# Reshaping a minibinder against SecB

The target is the protein-export protein SecB.

Target sequence: MADENGTDAPEKANGETPQPNGEAQPNQQPQTRILVQYVRDLSFENVAVQKGKLISGQPEIAIQVGLDAKKKPEDDRYEVAIKLKVTSKGKDDGEMIFSMEIDYAGLFEVKNVPEAQLHPFLLIECPRLIFPFLRRVVHDVTRDGGYPPLNLEPFDFVALYRQELQRRAAAEGQGQVGQA

Starting binder: SPPLLTFSLTLDLSPDGDRSFRLVIDVYKDENGKLFYIVRMSIRQADKGREAEGEVRMNPEQMERFMERFEEIFEDGAEFFDQLFELFEEFFQ

The predicted pose of the binder on its target:
Amino acid sequence: MADENGTDAPEKANGETPQPNGEAQPNQQPQTRILVQYVRDLSFENVAVQKGKLISGQPEIAIQVGLDAKKKPEDDRYEVAIKLKVTSKGKDDGEMIFSMEIDYAGLFEVKNVPEAQLHPFLLIECPRLIFPFLRRVVHDVTRDGGYPPLNLEPFDFVALYRQELQRRAAAEGQGQVGQA
Amino acid sequence: SPPLLTFSLTLDLSPDGDRSFRLVIDVYKDENGKLFYIVRMSIRQADKGREAEGEVRMNPEQMERFMERFEEIFEDGAEFFDQLFELFEEFFQ
């Protein structure tokens, strides 16, 4: 009793599709390497602890963020930095609780990117690649300062735009006006 | 009073500043708790002999349009400095 096979699976006999001819690209795809990352500068001033103050209530946090990209003298080399300043102040008295500044950078090798497209690559993609490491430093420093750790959201124009949309939605919920 | 949030972006592709761009956005609340923005922008493209620098106050609707246009410049990538000057002319004039 043999086999039941008499009809093979529809064998797709596509034995030789023409291969796509890789003419798609001459030139080259972008190539990016992070050669090295580093803290260029870090300061943390734990003002409330130095003054012996007890912190109660919610602080007011202010954040300043800078993204810098600079071409280095070596070919294809760029330094991209995220600079951050965080200040925490008491809501009621305006007194400084702590201040933190960090300048965190990476040295990148970027090849095969036309100059007109290089600018957004350096200001969007490169910061995105090093941001997680900065986020961890900020988290750890604020935690070690005795505060709830500060967890940063990504810093780029897309993130700023989303924060603005969230603020706009909140303002519309308050500012609904039916006059005129 | 200080801003609630500051964001800045600097691009310097030459030590001499032949091609550079800077954007600073400060976020504030007015007396009614409504957000407004002070936006400063400077663009220099020395090889084409042009530059622009300015400051403008934006409300939330203007900021949304500005950021949409700015993001498009970065997504497209082509003619980056031409698009930056067009953006400047649209919002700072």

Every structure and binding outcome here comes from computation, and none has been measured.

## Leu5Glu/Phe7Gln/Leu13Met

The starting binder is our reference until a better design replaces it. On its first strand, Leu5 rests against SecB's Ile63, and Phe7 against Val65, Phe157 and Leu160. In the following loop, Leu13 meets SecB's His119.

The Leu5Glu/Phe7Gln/Leu13Met variant is predicted to lose much of its affinity. No reliable bound arrangement emerges, so contacts cannot identify the cause.

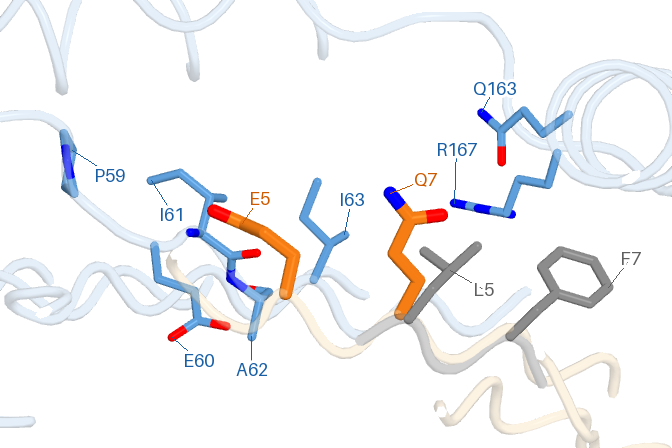
Phe7Gln and Leu5Glu overlaid on the reference pose, with old side chains gray, new ones orange and SecB residues, including Ile63 and Arg167, blue. Only one of the repeated predictions is pictured each time, with dashes for its possible hydrogen bonds; some don't hold up in repeat predictions, and the text doesn't count them.

## Ser8Ile/Leu9Val/Leu11Trp

Further along the binder's first strand, Ser8 pairs its backbone with SecB's Val65 and Leu67. Leu9 nestles among target Leu67, Leu123 and Phe157, while Leu11 contacts target His119 and Leu123.

The prediction for this trio on SecB: probable impairment, and a large one. The binder cannot be placed with confidence. Altered side-chain shapes may spoil the fit, but no replacement is isolated.

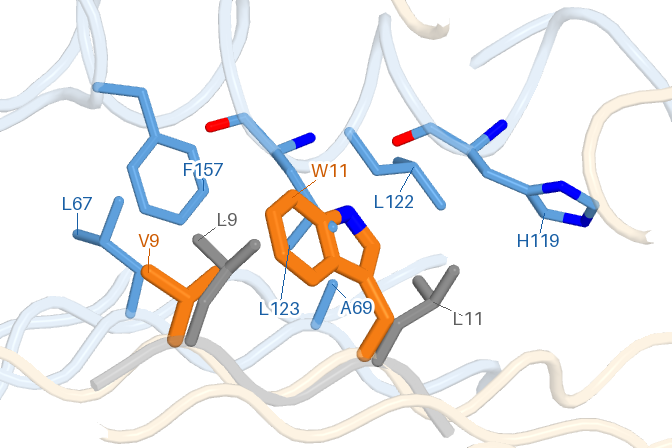
Leu11Trp and Leu9Val overlaid on the reference pose, near SecB's Leu67, His119, Leu123 and Phe157.

## Phe7Gln

This design changes only binder Phe7, the ring lying against SecB's Val65, Phe157 and Leu160.

With Phe7Gln, the modelled complex stays about as strong as before, and the reference stands. Gln7 only grazes target Ile63, and the binder shifts: Thr6 loses its backbone pairing while Thr10 gains a bond to SecB's Val65. The new pairing may compensate for the missing ring.

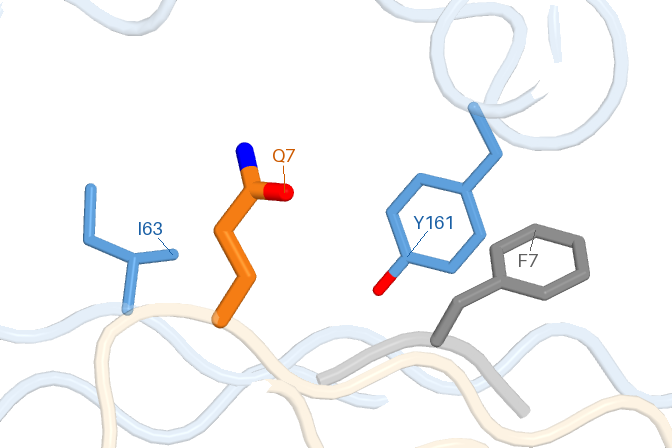
Phe7Gln near SecB's Ile63 and Tyr161, with the old binder overlaid on the new pose.

## Thr10Ser/Asp12Ser

Binder Thr10 pairs with the backbone of SecB's Leu67 and Ala69, and both touches and hydrogen-bonds to Asp68. Binder Asp12 continues the pairing with target Ala69 and Lys71.

Predicted affinity is higher than the reference's, so both replacements are carried forward. The serines preserve those hydrogen bonds, and Ser12 now leans on SecB's Lys70. Binder Leu11 also gains contact with target Ala69 and Leu122, suggesting that smaller neighbors let the strand settle more snugly.

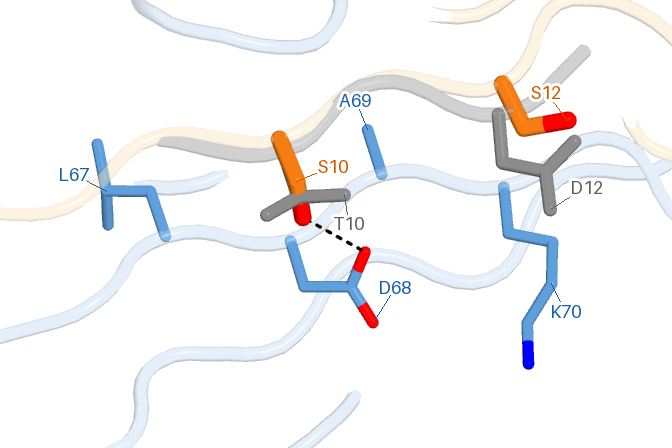
Thr10Ser and Asp12Ser beside SecB's Leu67, Asp68, Ala69 and Lys70.

## Leu11Lys/Leu35Gln/Gly77Gln

Binder Leu11 now sits among SecB's Ala69, His119, Leu122 and Leu123. Leu35, on the third strand, contacts target Arg168, and loop residue Gly77 brushes target Ala116 and His119.

These replacements sharply reduce computed affinity, leaving no dependable pose. Burying a charged lysine in a largely nonpolar pocket is a plausible cause, although either glutamine could contribute.

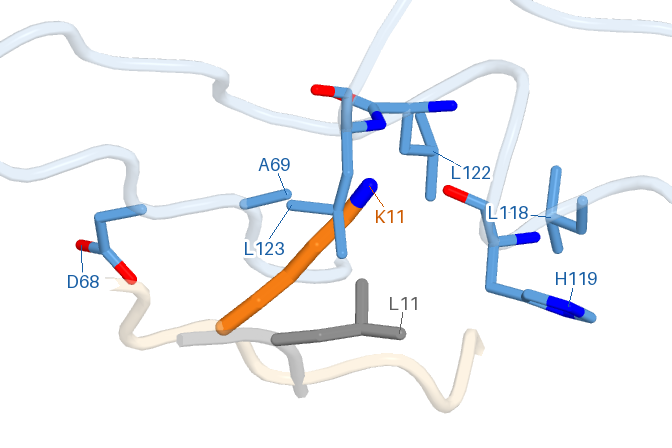
Leu11Lys overlaid on the reference pose, among SecB's Ala69, His119, Leu122 and Leu123.

## Leu5Gln/Ser8Leu/Ile73Met

Binder Leu5 lightly touches SecB's Ile63, and Ser8 pairs with target Val65 and Leu67. Ile73, in the binder's first helix, grazes target His119.

This variant is expected to lose a great deal of affinity. Leu8 presses on SecB's Gly66 and loses the backbone bond to Leu67, while Gln5 makes only glancing contacts and Met73 no lasting ones. Bulk at position 8 may disturb the strand pairing.

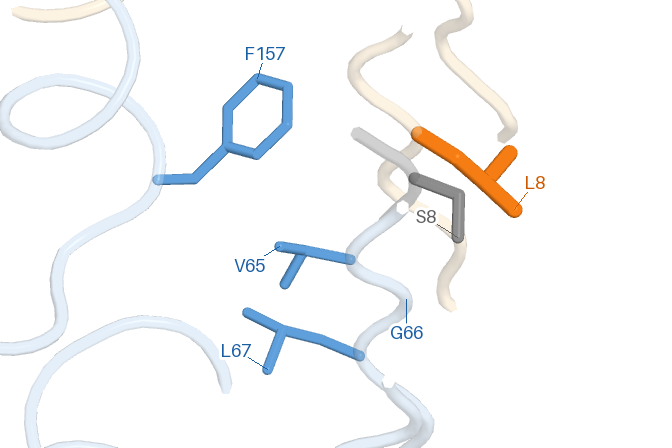
Ser8Leu with SecB's Val65, Gly66, Leu67 and Phe157.

## Ser14Asp

Ser14, in the loop after the binder's first strand, just reaches SecB's Lys71.

The forecast for Ser14Asp on the target: probable improvement, making this the new reference. Asp14 still only skims that lysine. Opposite charges may attract here, but the contacts alone do not explain the gain.

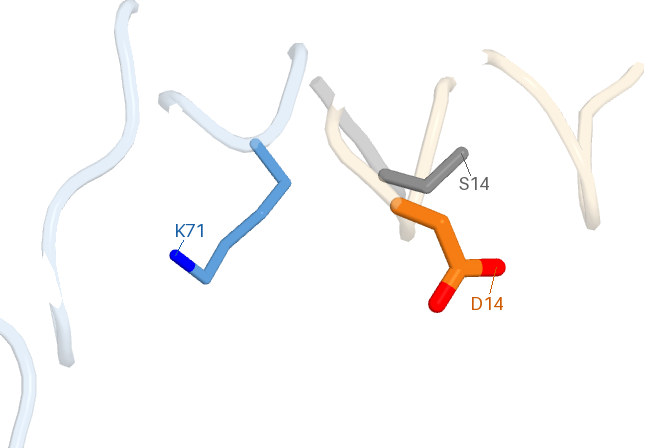
Ser14Asp beside SecB's Lys71.

## Ser10Thr/Arg19Glu

Binder Ser10 hydrogen-bonds to SecB's Leu67, Asp68 and Ala69. Arg19, on the second strand, forms a salt bridge with target Glu115.

Owing to these replacements, the predicted complex weakens greatly. Thr10 keeps the bonds and adds packing against target Asp68, but the salt bridge disappears, the pose moves and binder Leu11 leaves SecB's Leu122. Charge reversal and threonine's extra methyl group are both suspects.

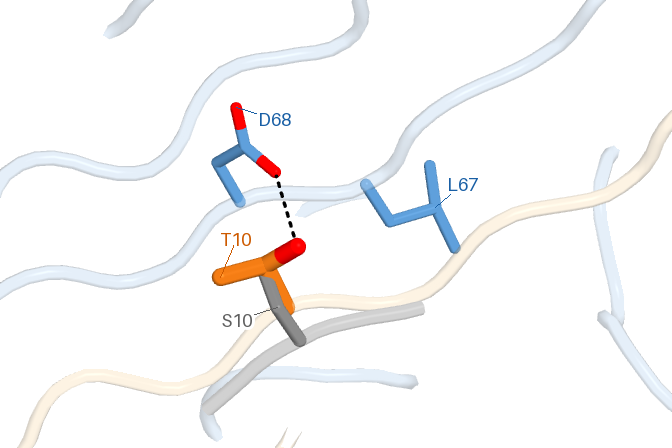
Ser10Thr next to SecB's Leu67 and Asp68.

## Leu5Ser/Asp76His

Binder Leu5 brushes SecB's Ile63, Tyr161, Glu164 and Arg168. Asp76, in the binder's first helix, has no stable target contact.

Computed affinity is similar to that of the reference, which stays. Ser5 grazes target Arg168 and His76 grazes target His119, so little seems to be gained or lost.

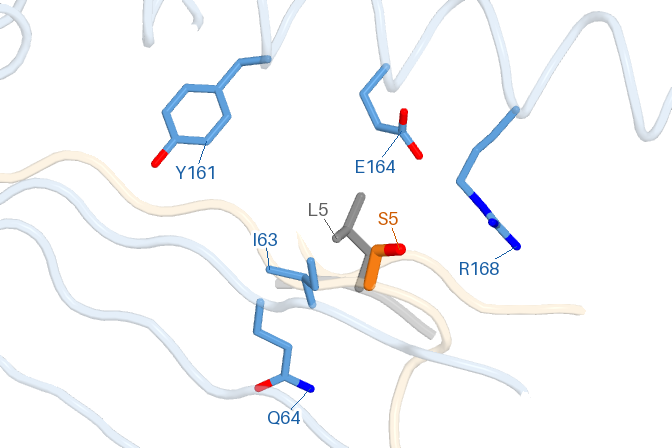
Leu5Ser near SecB's Ile63, Tyr161, Glu164 and Arg168.

## Leu5Asn

Here binder Leu5, with the same faint contacts, becomes a polar asparagine.

The replacement is predicted to be neutral for affinity and is not kept. Asn5 lightly touches SecB's Ile63 and Arg168, and binder Leu13 picks up target His119. Position 5 apparently does not need a hydrophobic side chain.

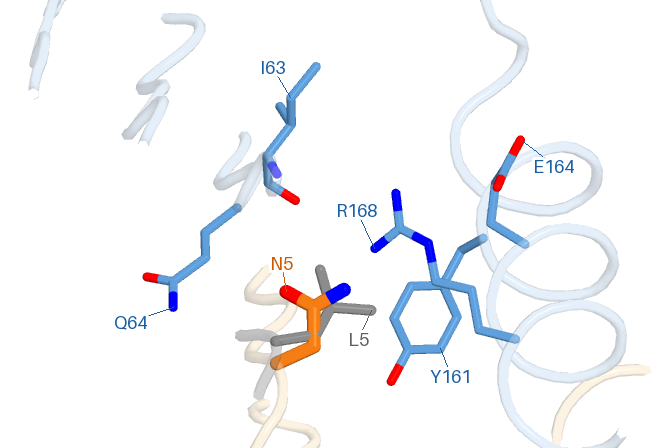
Leu5Asn near SecB's Ile63, Tyr161, Glu164 and Arg168.

## Ser10Thr/Pro15Arg/Glu71Phe

Binder Ser10 bonds to the SecB strand around Asp68, and loop residue Pro15 lies against target Lys71, Lys72 and Pro73. In the binder's first helix, Glu71 forms a salt bridge with target Arg162.

The variant loses substantial affinity in the prediction. Arg15 finds no steady partner, and Phe71 trades the bridge for packing against SecB's Phe157 and Val158. As in the earlier Ser10Thr design, binder Leu11 loses target Leu122, which hints that threonine hinders its seating.

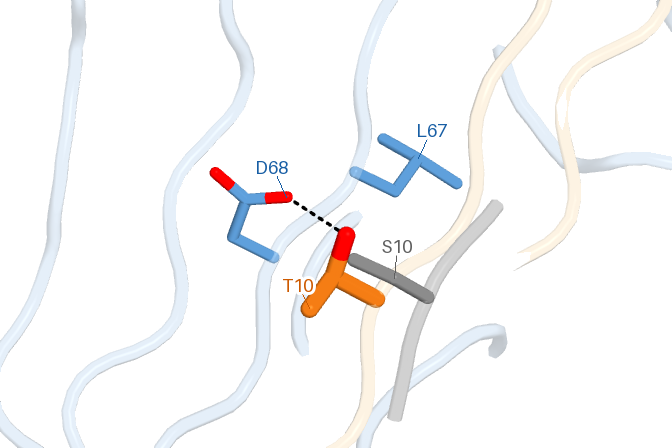
Ser10Thr with SecB's Leu67 and Asp68.

## Phe21Trp/Met63Phe/Ala78Glu

Phe21, on the binder's second strand, contacts SecB's Leu123. Met63, in the first helix, meets target Leu165, and loop residue Ala78 skims target Ala116.

The computed verdict on SecB: probable improvement, and all three join the reference. Trp21 retains the Leu123 contact and hydrogen-bonds to target His119, which phenylalanine's ring cannot do. Phe63 rests on target Tyr161, while Glu78 remains peripheral. The aromatic residues plausibly help, though neither is tested alone.

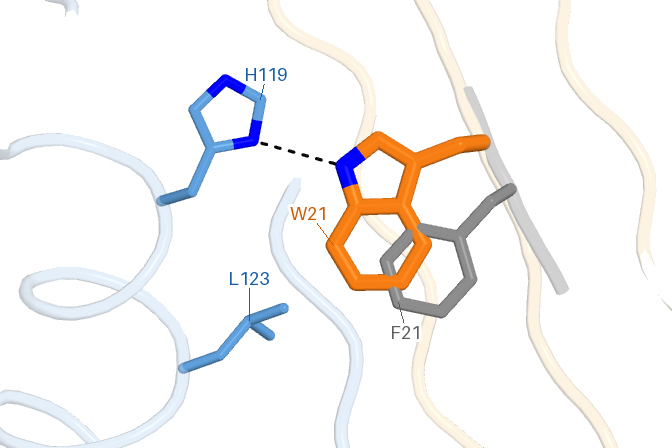
Phe21Trp with SecB's His119 and Leu123.

## Leu4Phe/Phe81Lys

Early in the binder's first strand, Leu4 touches SecB's Arg168 and hydrogen-bonds to it through the backbone. Phe81, in the second helix, lies against target His119.

Owing to Leu4Phe/Phe81Lys, the modelled complex weakens. Phe4 keeps the packing but loses the bond, Lys81 makes no lasting contact, and binder Leu13 also leaves His119. Thinner packing around that histidine may be part of the cost.

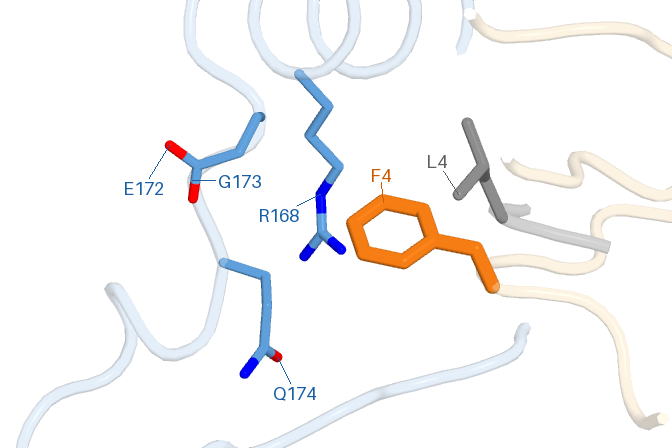
Leu4Phe near SecB's Arg168 and Glu172.

## Phe7Arg

In the current reference, binder Phe7 sits against SecB's Phe157 and Leu160.

Expected affinity for Phe7Arg is similar, so the reference is unchanged. Arg7 forms a salt bridge with target Glu164 but also approaches the positively charged Arg167. The binder shifts, with Ser10 now pairing to SecB's Val65, and gains and losses seem to cancel.

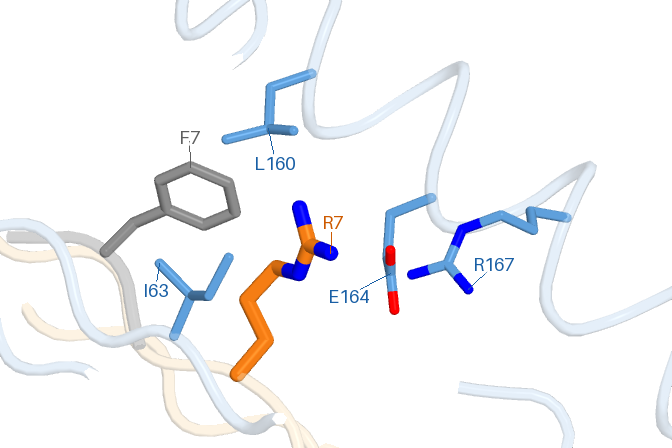
Phe7Arg near SecB's Leu160, Glu164 and Arg167, with the old binder overlaid on the new pose.

## Phe7Leu/Ser8Arg/Ser10Ile

Binder Phe7 contacts SecB's Phe157 and Leu160, while Ser8 and Ser10 pair along target Val65, Leu67 and Ala69.

The replacements are predicted to reduce affinity severely. The strand slides along SecB: Leu7 meets Ile63, Arg8 pairs with Ile63 and Val65, and Ile10 with Val65 and Leu67. Other designs tolerate a shift, so the bulkier side chains or the lost hydrogen bond to target Asp68 may matter more.

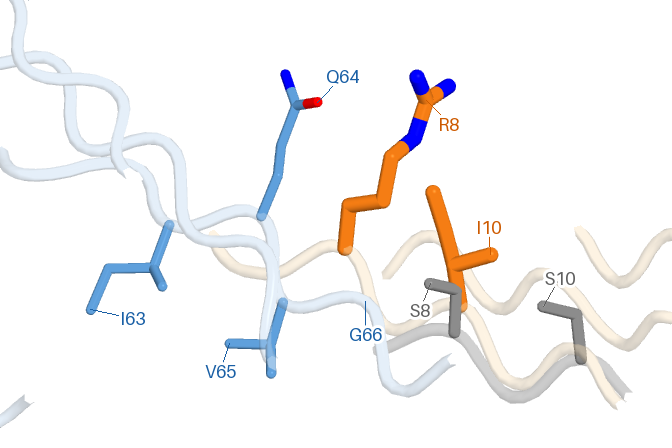
Ser10Ile and Ser8Arg along SecB's Ile63 to Gly66, with the old binder overlaid on the new pose.

## Glu71Trp

Glu71, in the binder's first helix, now only brushes SecB's Val158.

The Glu71Trp variant roughly keeps its predicted affinity and is not adopted. Trp71 lies against target Val158 and Arg162, but binder Phe7 and Leu9 both lose SecB's Phe157. New packing appears merely to replace old.

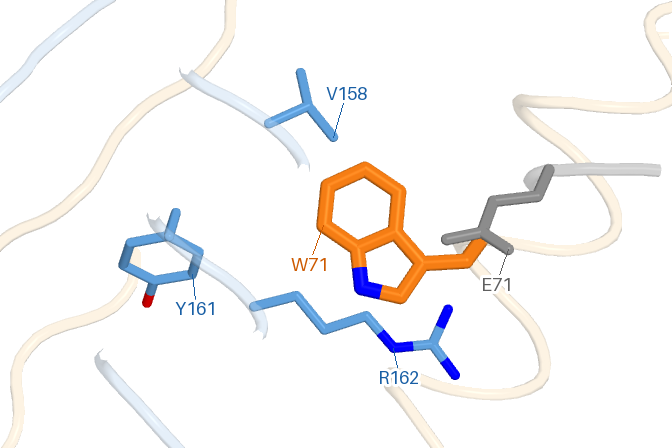
Glu71Trp with SecB's Val158, Tyr161 and Arg162.

## The resulting binder

The best design overall carries Thr10Ser/Asp12Ser/Ser14Asp/Phe21Trp/Met63Phe/Ala78Glu. It is predicted to bind far better than the start, with a confidently modelled interface.

Final sequence: SPPLLTFSLSLSLDPDGDRSWRLVIDVYKDENGKLFYIVRMSIRQADKGREAEGEVRMNPEQFERFMERFEEIFEDGEEFFDQLFELFEEFFQ

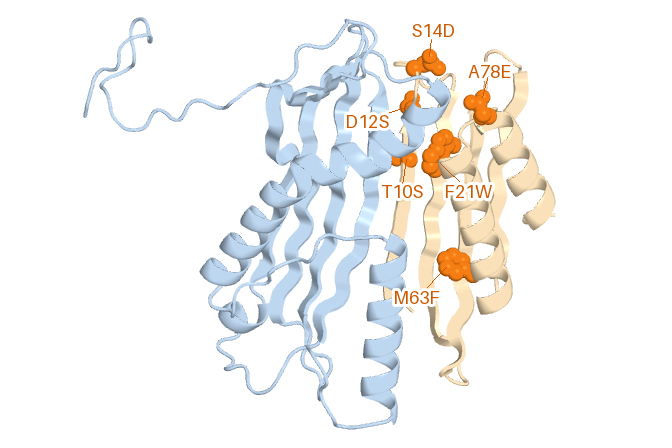
The whole final complex, with SecB pale blue, the binder pale orange and side chains that differ from the start as orange spheres.

## What SecB wants from a binder

The predictions favor a binder strand whose positions 6, 8, 10 and 12 pair with SecB's backbone from Val65 to Lys71. Small polar side chains suit this row, particularly serine at 8, 10 and 12. Between them, leucines at 9 and 11 fill largely nonpolar sites.

Around SecB's His119 and its helix, the favored binder gathers Leu13, Trp21, Phe74, Phe80 and Phe81, while Phe63 reaches target Tyr161. It also keeps Asp14 and Pro15 near target Lys71, and Arg19 opposite target Glu115. Of the retained replacements, only Ser14Asp is tested alone.

The predictions argue against bulk at binder positions 8 and 10, lysine or tryptophan at 11, an acid at 19 and lysine at 81, although each warning comes from combined replacements. Binder positions 5, 7 and 71 tolerate the single replacements tried without a predicted gain, but replacing Phe7 tends to shift the pose.